Client: The target is an Immunity protein 35 domain-containing protein from Micromonosporaceae, and the binder is a nanobody.

Target sequence: MDEEVLPDAEAVSAFFEKRAHRIAPHGRRANAYWIGPAGGEDVMRVDVDYDAGRAALRWLPDNSHGVELDPGAPIVVLESSEHPPVTIPGTLARVSIDLARAAVAAYIRTGQRPSSVAWAAG

Starting design: QVQLVESGGGLVQPGGSLRLSCAASGFPFDIYLMNWVRQPPGKGLEWVSDINKDGSRTTYADSVEGRFTIIRDNDKKMVYLQMTSLKTEDTAVYYCARGFVISSAGGSIIFLTYEGQGTQVTVSS

This is the structural model for those sequences.
């Protein structure tokens, strides 16, 4: 287990910035992320496609999703190196990369669903 | 508002003991792996110890193993660090911190976040 002391939102932003340059095995700069308390259950799912400039934010406890952008084309992300890439509908991929990063940073700071995101029921 | 308030630090001689406390509020404490981290004078933060959410598993940095004990009380929303056999090298500001994990196909990383002012431990003869 890699441990890193990350005192603020800049560290979260740096984590995502490193990955903005990686091309996943399906040929896109696109990945899925799960976020939650260490040693606990995940509470947030984030799907990012840097080539499309779009992301999906999902809050797992109530199955809500973030809404910023109009629906668009679906995005395709890699969840696991052992499984095919997953298509995320354009009706879910409704936020910008910047809002997705800010939402993760806000979650890590507060432990709560980010209030700066408009959430819709899924 | 998330708060982590550290206390119990002080000036002790080498070989002495202290018990640090961390009072948590504003978040669901009992779902988090909790940590102690410290910042020695003029150096960066270093990880000291962690304890999982039910207290069944604890881990320690090599430099403190056998001398420090991390304890939690979920009913009181408290984390403690019992320190014994203190050395001058243990001089630092001590913080408690929450752990978060981000997982992906490329692996996982743990983020440690702290909110408090810390508590100063000074070990000198």
């Amino acid at each position: 287990m890699d441990e890193e002391v990350l005192p603020d939102a800049e560290a979260v932003s740096a984590f995502f910035e490193k990955r903005a340059h990686r091309i996943a095995p399906h040929g896109r700069r696109a990945n899925a992320y799960w976020i939650g308390p260490a040693g606990g259950e995940d509470v947030m799912r984030v799907d990012v496609d840097y080539d499309a400039g779009r992301a999906a934010l999902r809050w797992l406890p109530d199955n809500s999703h973030g809404v910023e952008l109009d629906p668009g084309a679906p995005i395709v992300v890699l969840e696991s190196s052992e499984h095919p890439p997953v298509t995320i509908p354009g009706t879910l991929a409704r936020v910008s990369i910047d809002l997705a990063r800010a939402a993760v940073a806000a979650y890590i700071r507060t432990g709560q669903r980010p209030s700066s995101v408009a959430w819709a029921a899924g | 508002q998330v708060q982590l308030v550290e206390s119990g630090g002080g000036l002790v001689q080498p070989g002495g003991s202290l018990r640090l406390s961390c009072a948590a509020s504003g978040f669901p404490f009992d779902i988090y792996l909790m940590n102690w981290v410290r910042q020695p004078p003029g150096k960066g933060l270093e990880w000291v110890s962690d304890i999982n959410k039910d207290g069944s598993r604890t881990t320690y940095a090599d430099s403190v193993e056998g001398r420090f004990t991390i304890i939690r009380d979920n009913d009181k929303k408290m984390v403690y660090l019992q320190m014994t056999s203190l050395k001058t090298e243990d001089t630092a500001v001590y913080y408690c911190a929450r752990g978060f994990v981000i997982s992906s196909a490329g692996g996982s990383i743990i983020f440690l976040t702290y909110e408090g002012q810390g508590t100063q431990v000074t070990v000198s003869s």

How does this design sit?

Consultant: All structures and binding effects here are computed predictions, not experimental findings. Numbering runs sequentially along each chain, without an antibody scheme, and residues are the binder's unless labelled as the target's.

The long CDR3 loop lies along a target strand, where G99, V101 and S103 form backbone hydrogen bonds with target A38, G36 and W34. F100, I102 and F111 meet hydrophobic side chains of the target's helices, while L112 pairs with its N-terminal strand.

Client: Take V101S+G106D. Besides its backbone bond, V101 touches target A38, while G106 has no steady contact.

Consultant: This candidate is predicted to bind more tightly and becomes the running best. S101 keeps both contacts, and D106 forms a salt bridge with target R22. That charge pair is the likely benefit, though the swaps come together.

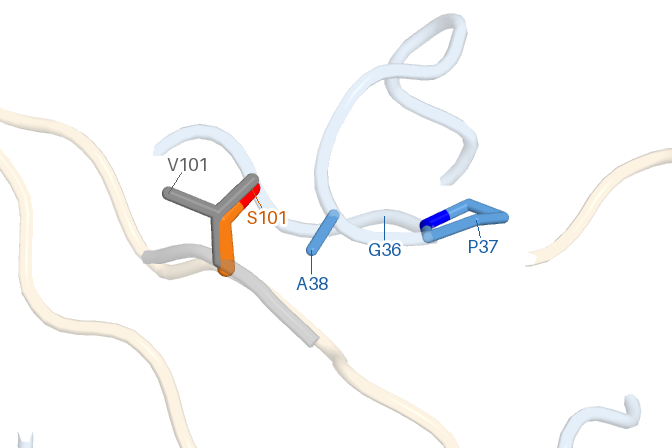
V101S beside target G36, P37 and A38, with the old side chain gray, the new one orange and target residues blue. Here and below, any dashes link polar atoms that lie close in one sampled model; the text follows the consensus of the predictions, so the two can differ.

Client: What about T113Q? T113 rests against target I108.

Consultant: It is about level by the score, so T113 stays. Glutamine leans on target R109 instead, apparently trading one helix contact for a comparable one.

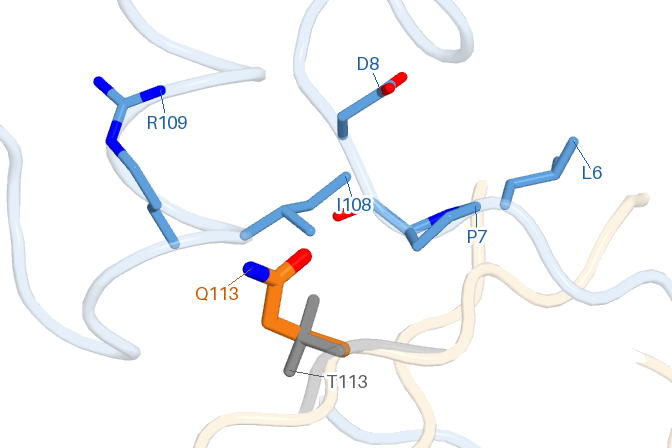
T113Q with target L6, P7, D8, I108 and R109.

Client: And S101V+S104K? S101 contacts target G36 and A38, and S104 touches target Y33.

Consultant: The pair is far inferior by the score. Valine keeps serine's contacts, while K104 retains target Y33 and hydrogen-bonds to target N31. Those contacts don't explain the drop, though lysine's charge may be unwelcome near the target's arginines.

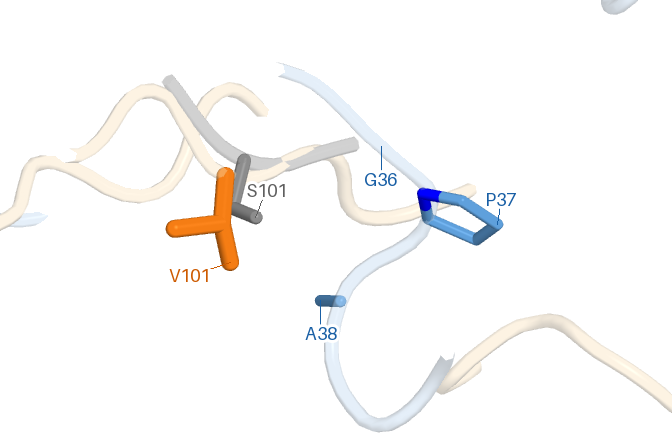
S101V beside target G36, P37 and A38.

Client: How does Y32Q+S103D fare? Y32, in CDR1, lies against target P37, and S103 pairs with target W34.

Consultant: It is predicted to bind more weakly. Q32 only grazes the proline, and D103 keeps the backbone bond but sits near target D42. Lost ring packing, repulsion between the acids, or both could be responsible.

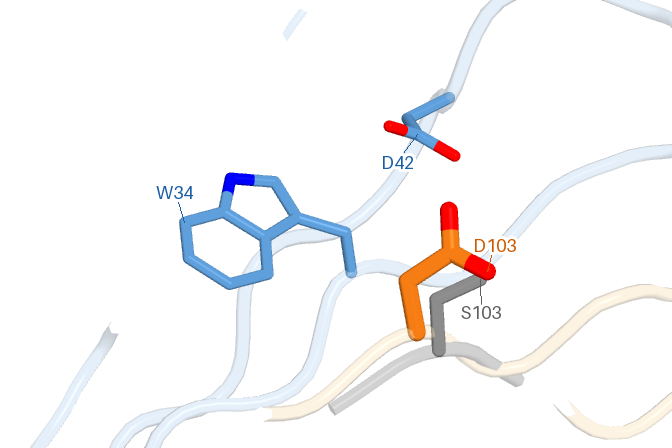
S103D with target W34 and D42.

Client: Consider G107P+F111Y. G107 just brushes target M1, while F111 sits against target A11, V12 and F15.

Consultant: By the score, this is far inferior. P107 meets target D2, and Y111 touches target L6, A11, V12 and I108 but leaves target F15. A hydroxyl may be costly in that greasy patch, and proline may strain the loop.

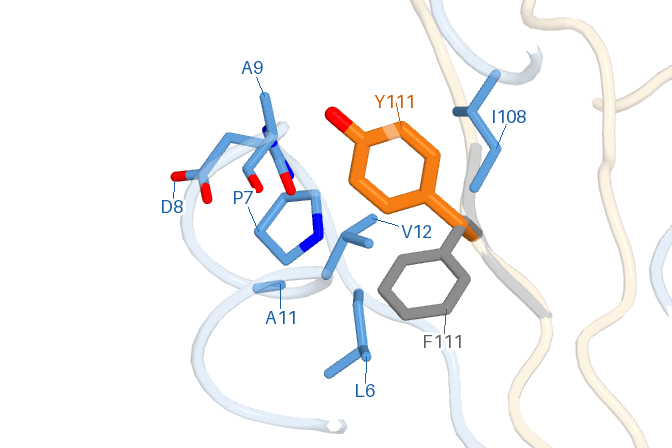
F111Y among target L6, A11, V12 and I108.

Client: What of G99F+G107L? G99 bonds to the backbone of target A38, and G107 hardly reaches target M1.

Consultant: This candidate is predicted to bind much more weakly. F99 keeps the bond and L107 reaches target F15 and R19, but F111 loses target F15 and L33 loses target A38. Bulk in place of these glycines may displace existing packing.

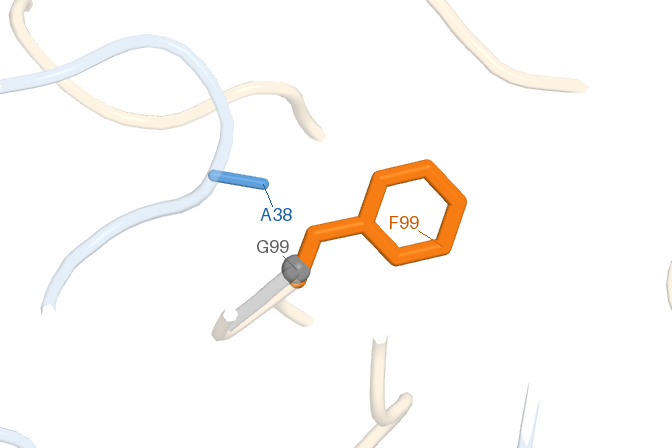
G99F beside target A38.

Client: And F100Y alone? F100 nestles against target Y107, I108 and G111.

Consultant: It is inferior by the score. Tyrosine keeps target Y107 and I108 and hydrogen-bonds to the latter's backbone, but loses target G111. The new bond probably fails to repay the cost of stripping water from the hydroxyl and fitting it at this helix end.

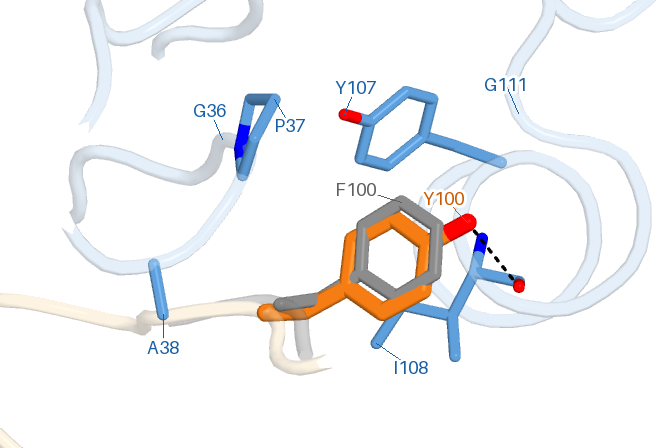
F100Y with target Y107, I108 and G111.

Client: How about S103W+I110W? S103 pairs with target W34, and I110 touches target A38 in the running best.

Consultant: It is predicted to bind far more weakly. Both contacts persist, and W103 adds packing against target W34 and a hydrogen bond to target D42. However, F111 loses target F15 and T113 loses target I108, suggesting that the large rings shift the loop off the helices.

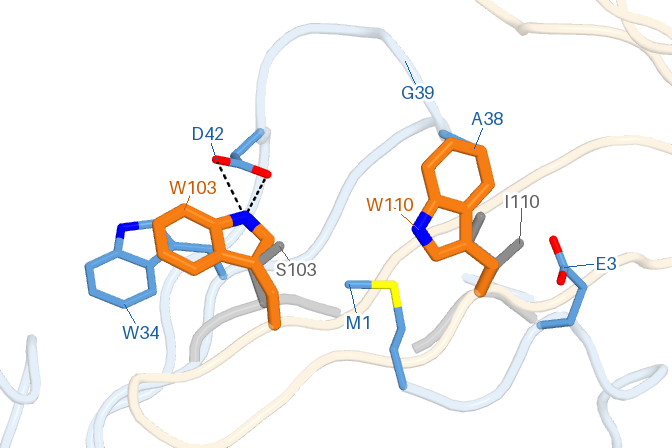
S103W+I110W with target M1, E3, W34, A38 and D42.

Client: Take L33S+S104Y. L33 touches target A38, and S104 touches target Y33.

Consultant: This is superior by the score and becomes the running best. S33 scarcely reaches target A38, but Y104 spans target F15, R19 and Y33, and I102 gains target F16 and I108. A ring bridging helix and strand plausibly helps, although the smaller residue at 33 may also let the loop settle.

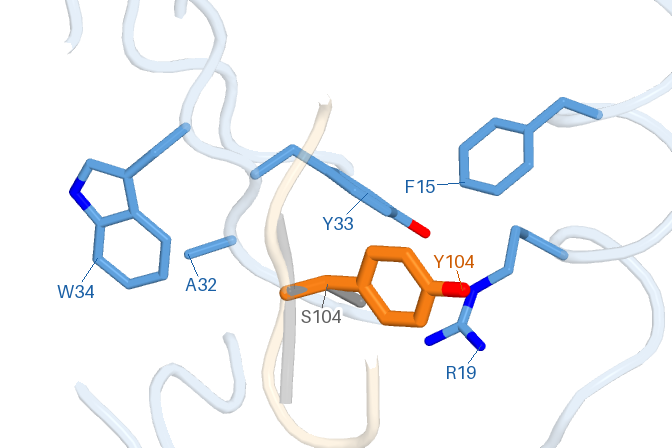
S104Y with target F15, R19 and Y33.

Client: What about S101P+D106Y? S101 contacts target G36 and A38, and D106 now forms salt bridges with target R19 and R22.

Consultant: It is far inferior by the score, and the binder cannot be placed reliably enough to read contacts. Chemically, proline lacks the backbone NH used in strand pairing, and tyrosine removes the negative charge, so either could hurt.

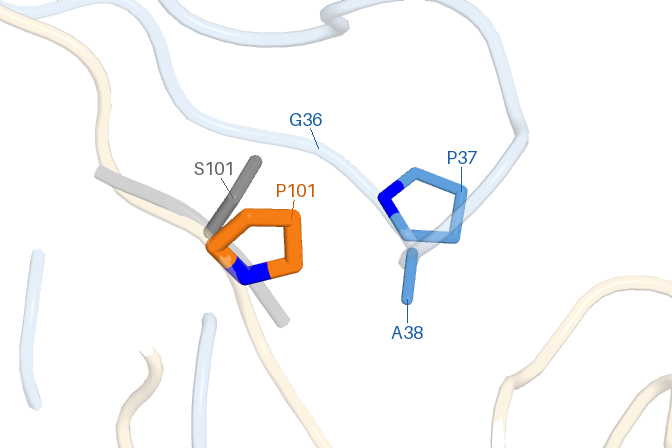
S101P with target G36, P37 and A38.

Client: And S33L+G99L? S33 skims target A38, while G99 bonds to its backbone.

Consultant: The candidate is predicted to bind more weakly. L33 regains its contact with target A38 and L99 keeps the bond, but I102 loses target I108. Two leucines may crowd this spot, and neither can be blamed separately.

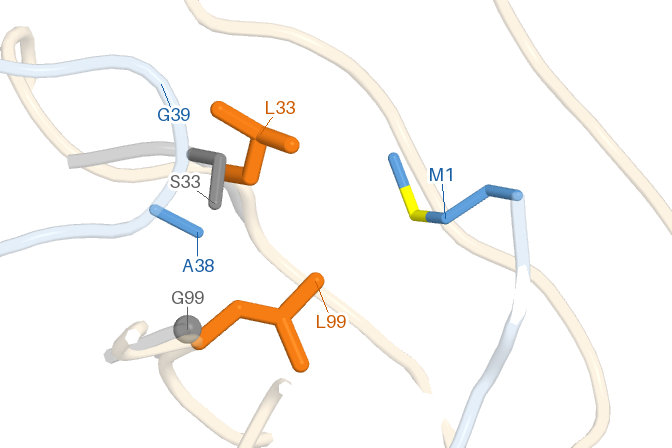
S33L+G99L with target M1, A38 and G39.

Client: Consider R98K+Y104F. R98 hydrogen-bonds to the backbone of target T110, and Y104 covers target F15, R19 and Y33.

Consultant: Together they are inferior by the score. F104 keeps the same neighbours, whereas K98 loses the bond and only brushes target I108 and R109. I102 and F111 also lose target I108. Lysine's shorter reach is a plausible cause, but the missing hydroxyl could matter too.

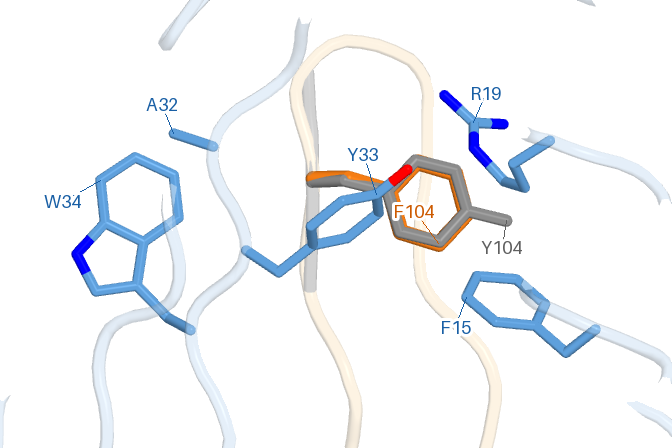
Y104F with target F15, R19 and Y33.

Client: What does Y114F do? Y114 lies against target P7.

Consultant: Predicted binding is essentially unchanged, and Y114 stays. Phenylalanine meets the same proline, so the hydroxyl seems to contribute little here.

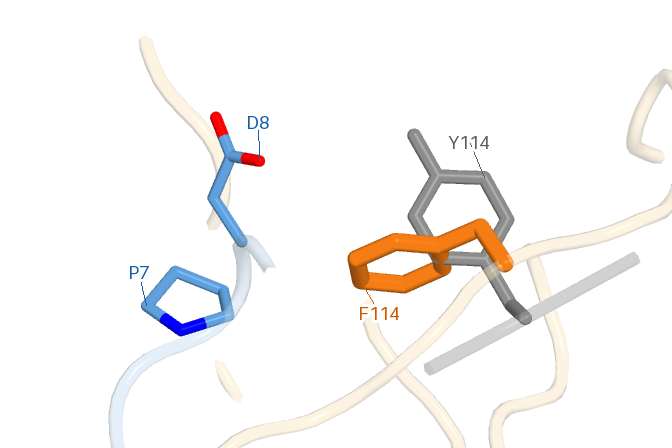
Y114F beside target P7 and D8.

Client: How about S33T+R98K? S33 is at the fringe of target A38, and R98 bonds to target T110.

Consultant: This pair is predicted to bind more weakly. T33 gains a hydrogen bond to the backbone of target A38, but K98 loses arginine's bond, S101 loses target A38, and I102 loses target I108. Both candidates containing R98K fall behind, which casts suspicion on lysine without isolating it.

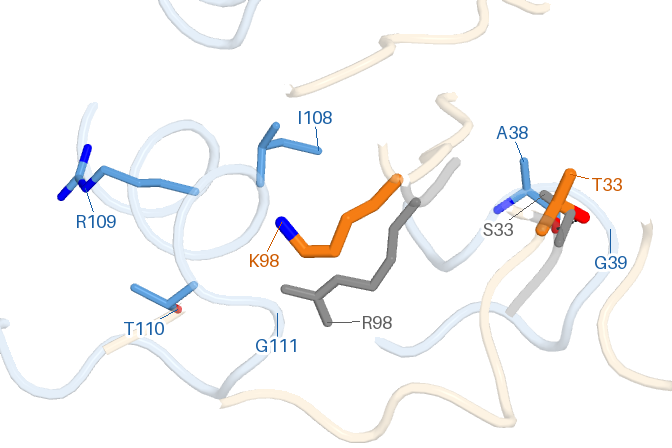
S33T+R98K with target A38, I108, R109 and T110.

Client: And F100L+I102V? F100 meets target Y107, I108 and G111, while I102 sits among target F15, F16, Y33, I35 and I108.

Consultant: By the score, it is inferior. L100 gives up target G111, and V102 gives up target F15 and I108. The smaller side chains probably fill the hydrophobic surface less well, despite new hydrogen bonds from Y32 and R98.

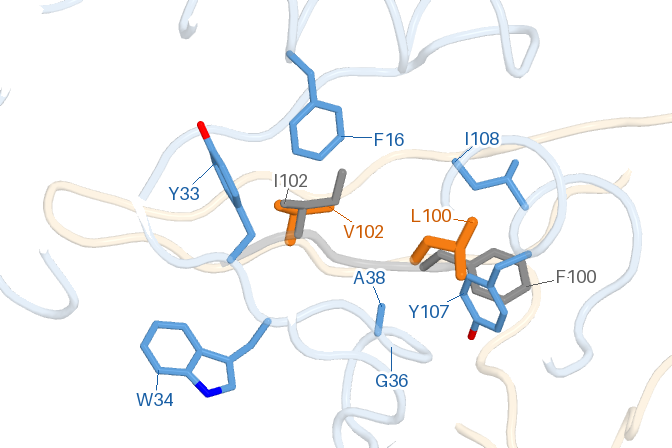
F100L+I102V with target F16, Y33, Y107 and I108.

Client: What of F111D+Y114I? F111 contacts target L6, A11, V12, F15 and I108, and Y114 rests on target P7.

Consultant: It is predicted to bind much more weakly. D111 retains only target V12, I114 has no lasting contact, and I102 loses target F15 and I108. Putting a charge into the hydrophobic patch is probably the main cost, though losing the ring at 114 may add to it.

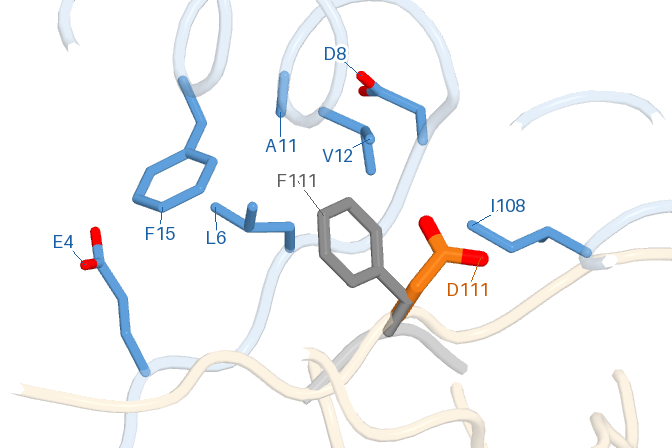
F111D among target L6, A11, V12, F15 and I108.

Client: Take I109T. I109 touches target E4 and F15.

Consultant: This swap is superior by the score and joins the running best. T109 keeps target F15 and leaves target E4, while Y104 gains a hydrogen bond to target R19 and I102 loses target F16. A smaller, more polar residue may suit this edge of the patch and let the loop adjust.

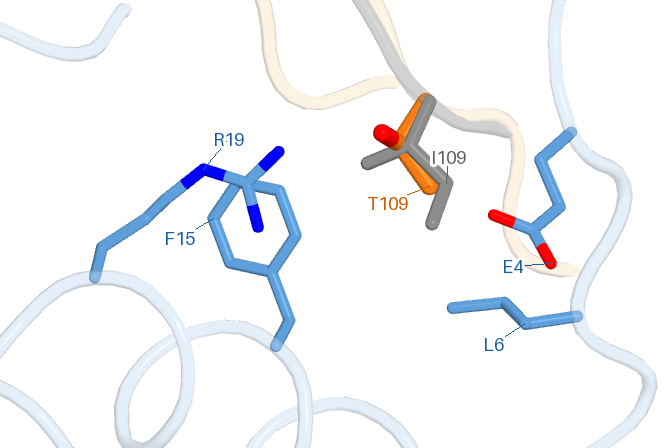
I109T with target E4, L6, F15 and R19.

Client: Which design ranks highest overall?

Consultant: The one carrying L33S+V101S+S104Y+G106D+I109T. It is predicted to bind far more tightly than the start, with a confidently modelled interface.

Its sequence: QVQLVESGGGLVQPGGSLRLSCAASGFPFDIYSMNWVRQPPGKGLEWVSDINKDGSRTTYADSVEGRFTIIRDNDKKMVYLQMTSLKTEDTAVYYCARGFSISYADGSTIFLTYEGQGTQVTVSS

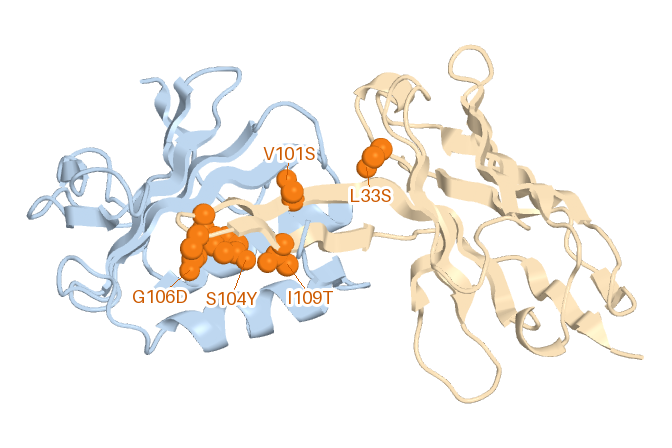
The whole final complex, with the target pale blue, the binder pale orange and side chains that differ from the start as orange spheres.

Client: So what does this target want from a binder?

Consultant: The predictions favor a loop that pairs backbone to backbone, through 99, 101 and 103 with target A38, G36 and W34, and through 110 and 112 with target E4 and L6. Hydrophobic F100, I102 and F111 cover the surface around target F15 and I108.

Around that core, they favor arginine at 98 reaching the target backbone, tyrosine at 104 beside target F15, R19 and Y33, aspartate at 106 facing target R22, and threonine at 109. Of these four, only threonine is supported by a lone swap.

They disfavor tyrosine at 100 and, on evidence from paired swaps, bulk at 99, bulk or an acid at 103, proline at 101, lysine at 104, replacing G107, polar groups at 111, and shrinking 100 and 102. An added contact seems to be worth little when it disturbs the hydrophobic core.